The target was bacterial 7,8-dihydroneopterin aldolase.

Target sequence: MADDIIRIRNMRFYAYHGLFPEENTLGQQFEVDVEILGAFEGWAEHGENPDFTKVEGAVNYPEVYDLVNGIVTGERFGLVESLADRLITSIQDTFGVNRLIVRVRKPNPPVPAQFDGIEVEVSRGLD

Starting binder sequence: GEKEREEERSRRYKMIVLKYAIKNKKRFLEQLSSGGSDDPNEEIIEQIKKNYEEAKRMLEELQQ

Predicted structure:
């Protein structure tokens, strides 16, 4: 089975998720990756002007971005793990994809720590 | 007393968190400006500026 991947890389948002009152009041940067596995063998035959709605397994990445944006900026979660779970479930259900990965980052949390922030990765349908 | 020590420790921690929040927001604003961001980023930039100024106000209040 082929493991071809489309990656929507480093979608950036400003949002208010977190357990610290300062996070909820002041907000911070969030970053999201979405990876959807598929098989693209033979897709060169779709040519210049395919009807996107007729390409089985095609991912409408602008619509994925819109869904992610709506959740990240329009909802609030205390835990980054919960936000990641909400995103991967919504993408799975909305686009009918079975094999995917979502990563959510707080690259610069407001804590006295010397690291590159935190990242949560969740997956569905992978072994 | 013990209550007073806990309150001072909490205040000092909040001040540290606010200093990091201020620094991080300033850096983020610089990135948006130098990155050739597309409008409509203007709304997001204004939101960050507002919260940056609020963080500074909160820190000044704790330092009194």
């Amino acid at each position: 089975m082929a493991d071809d991947i489309i990656r929507i890389r480093n979608m950036r948002f400003y949002a208010y998720h977190g357990l610290f009152p300062e996070e909820n009041t002041l907000g911070q940067q969030f970053e999201v990756d979405v990876e959807i596995l598929g098989a693209f063998e033979g897709w060169a035959e779709h040519g210049e002007n395919p009807d996107f709605t007729k390409v089985e397994g095609a991912v409408n990445y602008p619509e994925v971005y819109d869904l992610v944006n709506g959740i990240v900026t329009g909802e609030r979660f205390g835990l980054v793990e919960s936000l990641a779970d909400r995103l991967i479930t919504s993408i799975q259900d909305t686009f009918g994809v079975n094999r995917l990965i979502v990563r959510v980052r707080k690259p610069n949390p407001p804590v006295p720590a010397q690291f590159d922030g935190i990242e949560v990765e969740v997956s569905r349908g992978l072994d | 007393g013990e209550k007073e020590r806990e309150e001072e420790r909490s205040r000092r921690y909040k001040m540290i968190v606010l200093k990091y929040a201020i620094k991080n927001k300033k850096r983020f604003l610089e990135q948006l400006s130098s990155g050739g961001s597309d409008d409509p980023n203007e709304e997001i930039i204004e939101q960050i500026k507002k919260n940056y100024e609020e963080a500074k106000r909160m820190l000044e209040e704790l330092q009194q």

All structures and effects on binding were computed, not measured.

Trial 1 changed the binder's alanine 21 to aspartate and lysine 25 to tyrosine, and predicted binding was much weaker. Ala21 had grazed target Leu26 and Pro110, while Lys25 had rested against target Leu26 and hydrogen-bonded to the Gly27 backbone. The variant could not be placed reliably on the target. A charge beside nonpolar side chains may have been costly, but either change could have been responsible.

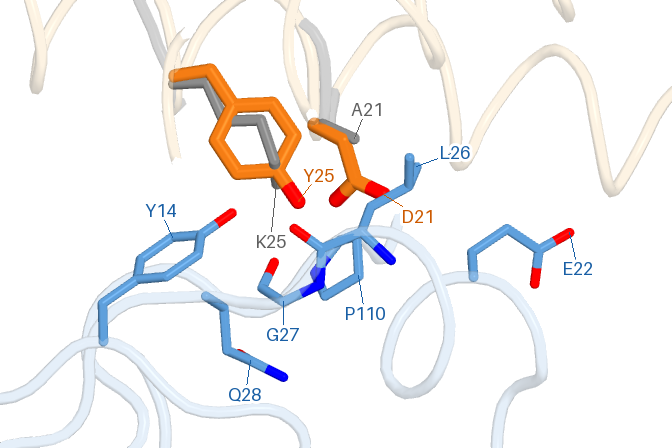
Alanine 21 to aspartate and lysine 25 to tyrosine, overlaid on the earlier pose, with old side chains gray, new ones orange and target residues, including Leu26, Gly27 and Pro110, blue. In every panel, a dashed line is a polar contact in that particular model; the text follows the consensus of the predictions, so the two can differ.

Trial 2, again from the starting design, changed isoleucine 48 to leucine, which was expected to hurt. In the binder's second helix, Ile48 had packed against target Tyr14; with leucine, the binding arrangement was uncertain. The two side chains are equal in size, so the position of the branch probably mattered.

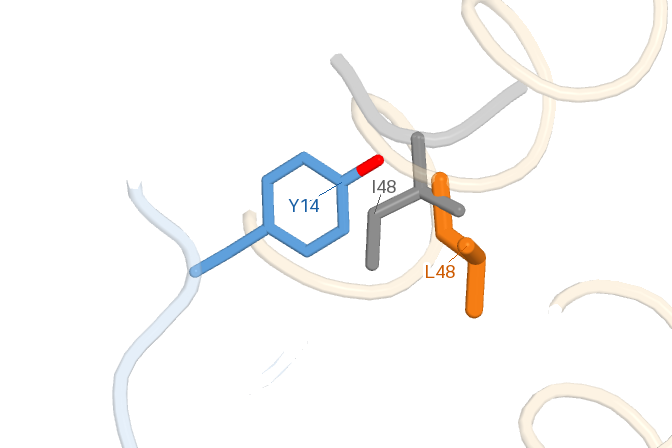
Isoleucine 48 to leucine beside target Tyr14.

Trial 3 changed serine 10 to glutamate, tyrosine 20 to glutamate and phenylalanine 28 to threonine, a combination predicted to be harmful. Along the binder's first helix, Ser10 had made no lasting contact, Tyr20 had covered target Pro110, Val111 and Pro112, and Phe28 had met target Gln29. No dependable complex emerged. Glutamate seemed poorly suited to that nonpolar loop, although its effect was not isolated.

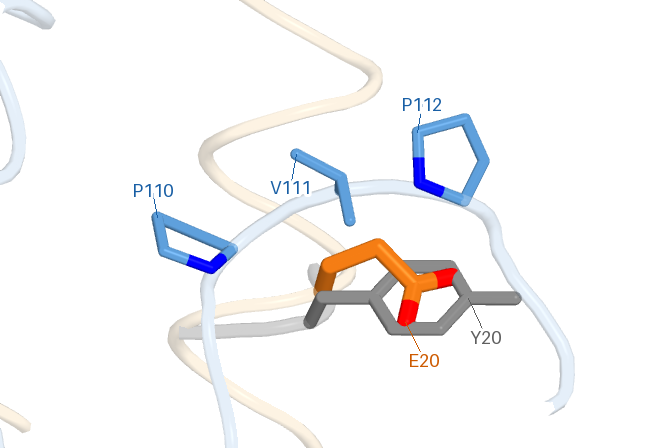
Tyrosine 20 to glutamate near target Pro110, Val111 and Pro112.

In trial 4, lysine 14 to asparagine weakened predicted binding. Binder Lys14 had only brushed target Glu22, and the variant's placement was uncertain, so the contacts explained little. Lost positive charge and asparagine's low helix propensity were possible causes.

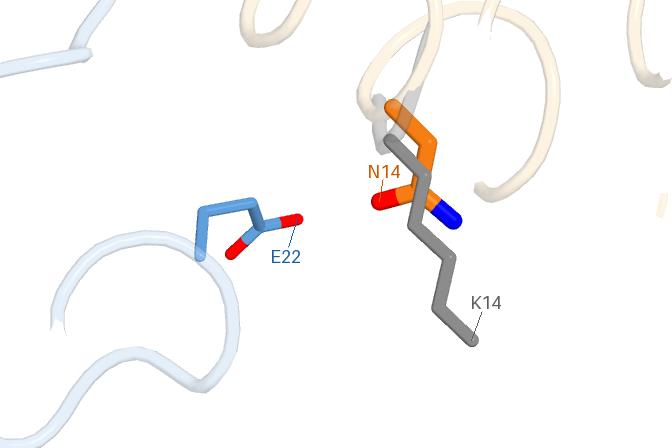
Lysine 14 to asparagine near target Glu22.

Trial 5 changed alanine 21 to leucine, which was expected to help. Where alanine had scarcely reached the target, leucine packed against its Glu22, Leu26 and Pro110, probably filling a largely nonpolar gap. Binder Val17 also gained contact with target Phe20, though binder Tyr13 lost touch with target Pro112. This became the best design so far.

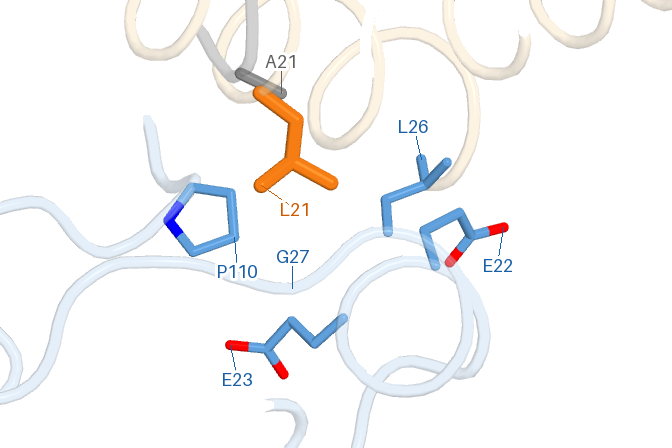
Alanine 21 to leucine among target Glu22, Leu26 and Pro110.

Trial 6 changed glutamine 47 to methionine and asparagine 51 to isoleucine; predicted binding was weaker than for the best design so far. Both original amides had hydrogen-bonded to target Tyr16, and Asn51 also to target Tyr14 and the Leu26 backbone. The replacements still lay against the target but made none of these bonds, suggesting that nonpolar contact was a poor substitute here.

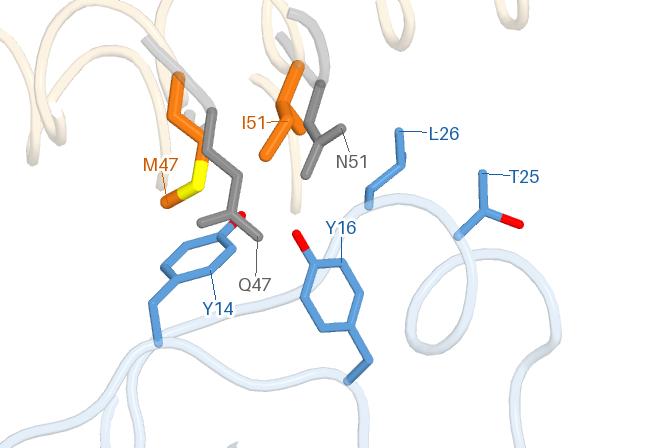
Glutamine 47 to methionine and asparagine 51 to isoleucine near target Tyr14, Tyr16 and Leu26.

In trial 7, leucine 18 to glutamine and tyrosine 20 to phenylalanine were together predicted to be very harmful. Binder Leu18 had leaned on target Glu22, and binder Tyr20 on the target loop from Pro110 to Pro112. The variant had no reliable bound structure, and the loss of a nonpolar side chain could not be separated from the loss of a hydroxyl.

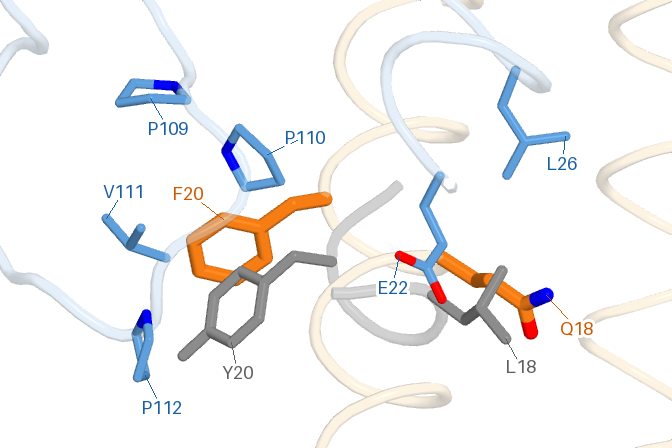
Leucine 18 to glutamine and tyrosine 20 to phenylalanine near target Glu22 and Pro110 to Pro112.

Trial 8 paired lysine 14 to tyrosine with asparagine 51 to isoleucine and was expected to hurt greatly. Binder Lys14 had by then been resting on target Glu22, and binder Asn51 had supplied its hydrogen bonds. The new complex was uncertain. A second setback involving Ile51 suggested that those bonds mattered, though neither trial tested it alone.

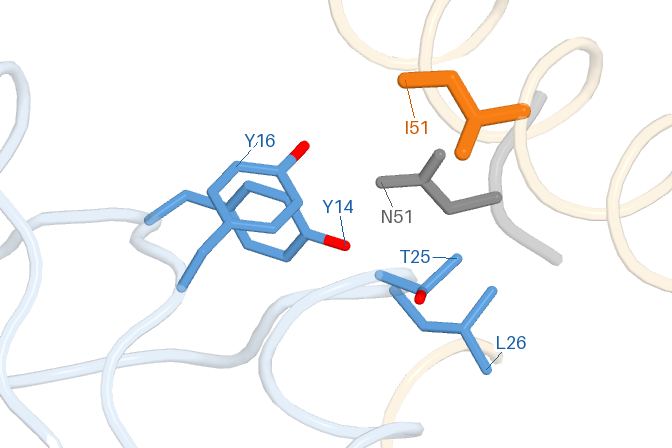
Asparagine 51 to isoleucine, overlaid on the earlier pose, near target Tyr14, Tyr16 and Leu26.

In trial 9, isoleucine 48 to valine strengthened predicted binding and was kept. Both residues packed against target Tyr14, so the contacts did not explain the gain. Valine and isoleucine branch at the beta carbon, unlike leucine, and the site may have preferred that shape in its smaller form.

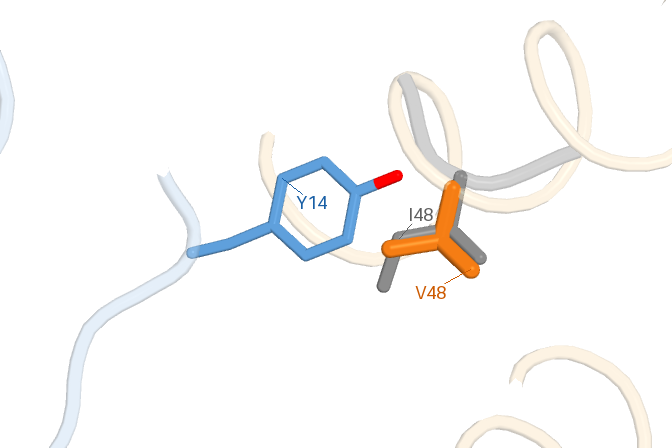
Isoleucine 48 to valine beside target Tyr14.

Trial 10 changed lysine 19 to threonine, leucine 32 to tyrosine and glutamine 47 to glutamate. The set was predicted to be helpful and was carried forward. Binder positions 19 and 32 had no persistent target contact before or after, while Glu47 preserved the packing on target Tyr14 and the hydrogen bond to Tyr16. A carboxylate may have accepted that bond more strongly, but no single change could be credited.

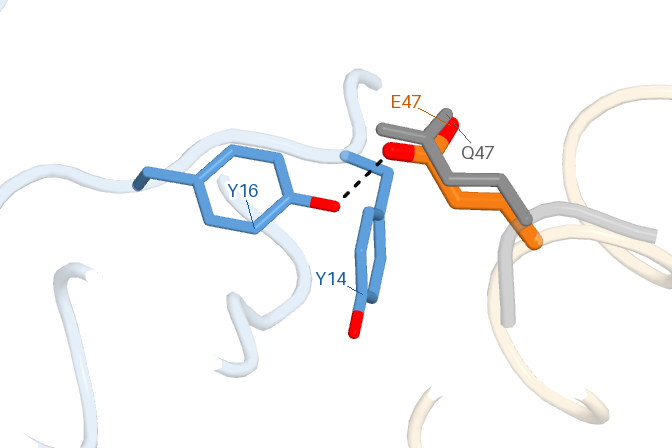
Glutamine 47 to glutamate beside target Tyr14 and Tyr16.

Trial 11 changed lysine 14 to arginine, aspartate 38 to threonine and lysine 56 to glutamine, leaving predicted binding about the same. Arg14 still touched target Glu22 but lacked lysine's salt bridge, and binder positions 38 and 56 made no regular contact in either design. The changes were not kept.

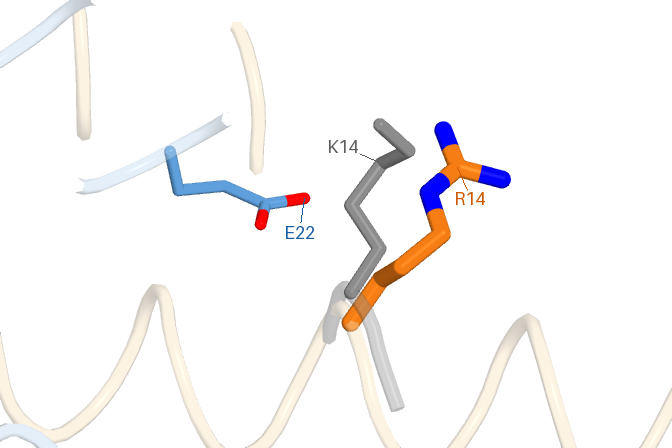
Lysine 14 to arginine near target Glu22.

With lysine 14 to leucine and alanine 55 to aspartate, trial 12 gave far weaker predicted binding. Binder Lys14 had formed a salt bridge with target Glu22, and binder Ala55 had sat against target Leu26. No trustworthy arrangement was found for the variant. Removing a charge beside an acid, adding one beside a leucine, or both could have accounted for this.

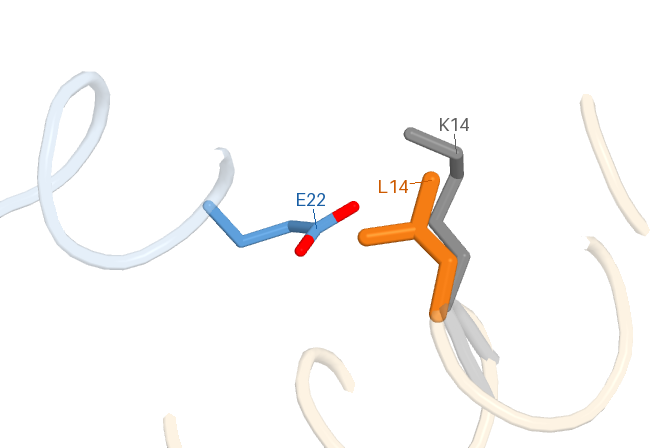
Lysine 14 to leucine, overlaid on the earlier pose, near target Glu22.

Trial 13 changed leucine 18 to tyrosine and lysine 25 to arginine, which together were expected to hurt severely. Leu18 had contacted target Glu22, and Lys25 target Leu26 and Gly27. The bulkier replacements may have crowded the interface, but the variant's position was unresolved and neither change was isolated.

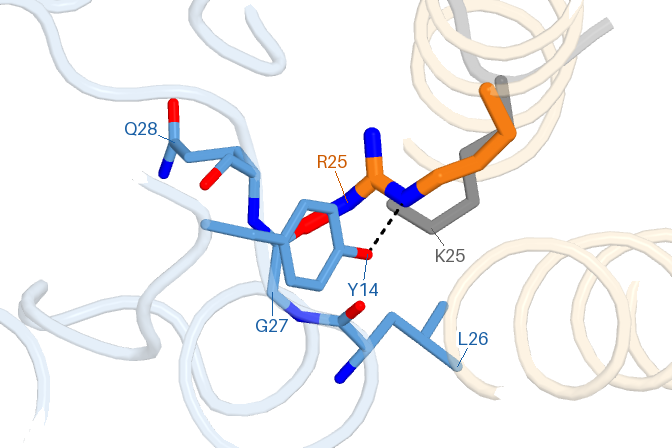
Lysine 25 to arginine near target Leu26 and Gly27.

In trial 14, tyrosine 20 to phenylalanine alone was predicted to be harmless, with no clear gain, and was not kept. Either ring covered target Pro110, Val111 and Pro112, so the hydroxyl appeared dispensable. This pointed to binder Gln18 as the likelier problem in trial 7, although the surrounding sequence had since changed.

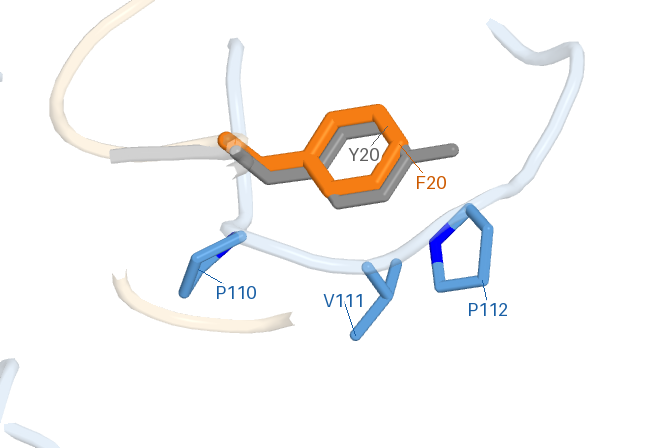
Tyrosine 20 to phenylalanine beside target Pro110, Val111 and Pro112.

Trial 15, isoleucine 16 to leucine, made little difference to predicted binding. Both side chains lay against target Pro112, a contact apparently less sensitive to branching than that of binder position 48. Isoleucine stayed.

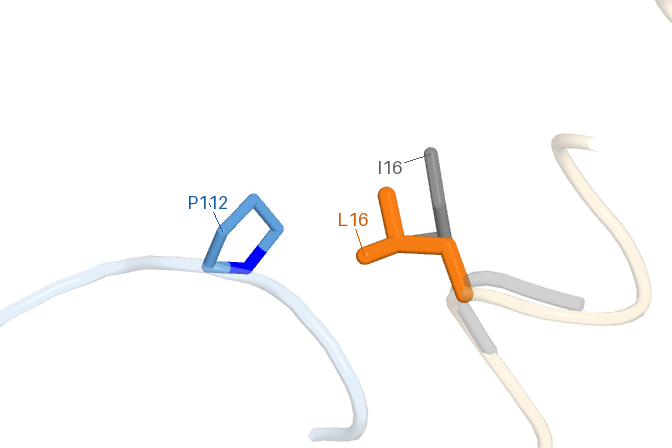
Isoleucine 16 to leucine beside target Pro112.

Trial 16 changed tyrosine 13 to arginine, and predicted binding was stronger. Tyr13 had no longer been engaging the target, whereas arginine lay against target Phe20 and formed a salt bridge with Glu22, as binder Lys14 lost its own. A long side chain with a positive tip plausibly suited this neighboring ring and acid. Arg13 joined the best design so far.

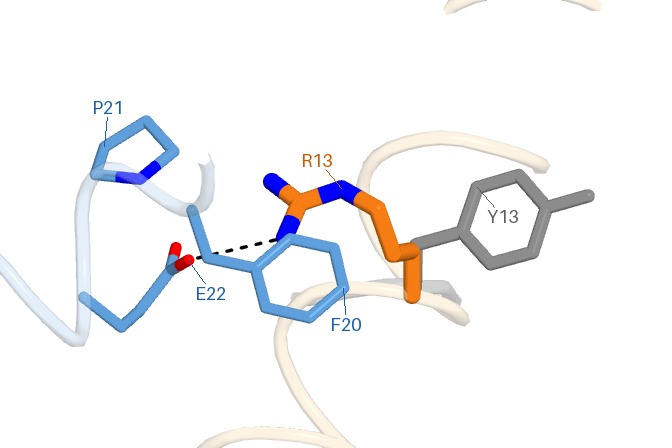
Tyrosine 13 to arginine near target Phe20 and Glu22.

In trial 17, phenylalanine 28 to leucine and glutamate 54 to leucine were expected to help, and both were kept. Leu28 only skimmed target Tyr14 and Gln29, where phenylalanine had packed on Gln29. Leu54 maintained the contact with target Leu26, and binder Asp38, in the loop, gained one with target Arg12. Leucine was probably a better partner for Leu26 than glutamate, but the changes were not tested separately.

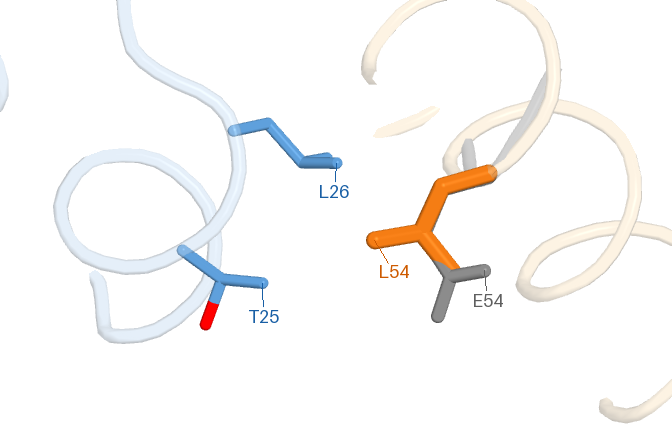
Glutamate 54 to leucine near target Thr25 and Leu26.

The design from trial 17 was the best overall, with a confidently modelled interface and far stronger predicted binding than the start. It carried Arg13, Thr19, Leu21, Leu28, Tyr32, Glu47, Val48 and Leu54.

Final binder sequence: GEKEREEERSRRRKMIVLTYLIKNKKRLLEQYSSGGSDDPNEEIIEEVKKNYELAKRMLEELQQ

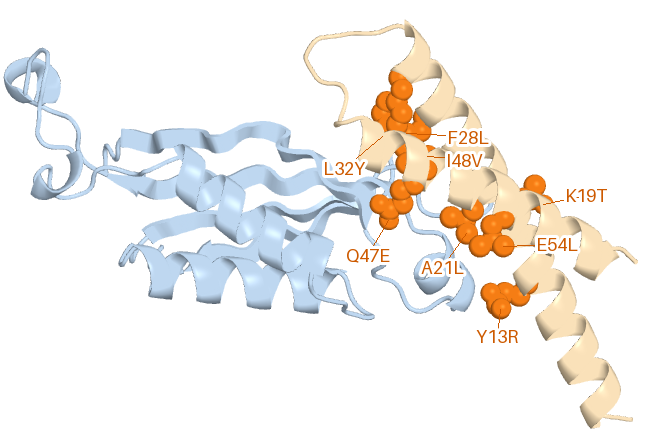
The final complex, with the target pale blue, the binder pale orange and side chains that differ from the start as orange spheres.

The predictions favored a binder that surrounded target Leu26 with nonpolar side chains, here Leu21, Leu54, Ala55 and Met58. They also favored covering the target loop from Pro110 to Pro112 with aliphatic residues at binder positions 16 and 17 and an aromatic ring at 20. Against target Tyr14, small, beta-branched valine did best at binder position 48.

The favored polar contacts joined binder Arg13 to target Glu22, binder Glu47 to target Tyr16, and binder Asn51 to target Tyr14, Tyr16 and the Leu26 backbone. Binder Asn24 and Lys25 bonded to the target backbone at Asn108 and Gly27, respectively.

In the binder, the predictions argued against asparagine at 14 and leucine at 48. Less certainly, because these changes came in combinations, they disfavored acidic residues at 20, 21 or 55, replacing Leu18 or Lys25, and trading the hydrogen bonds at 47 and 51 for nonpolar packing.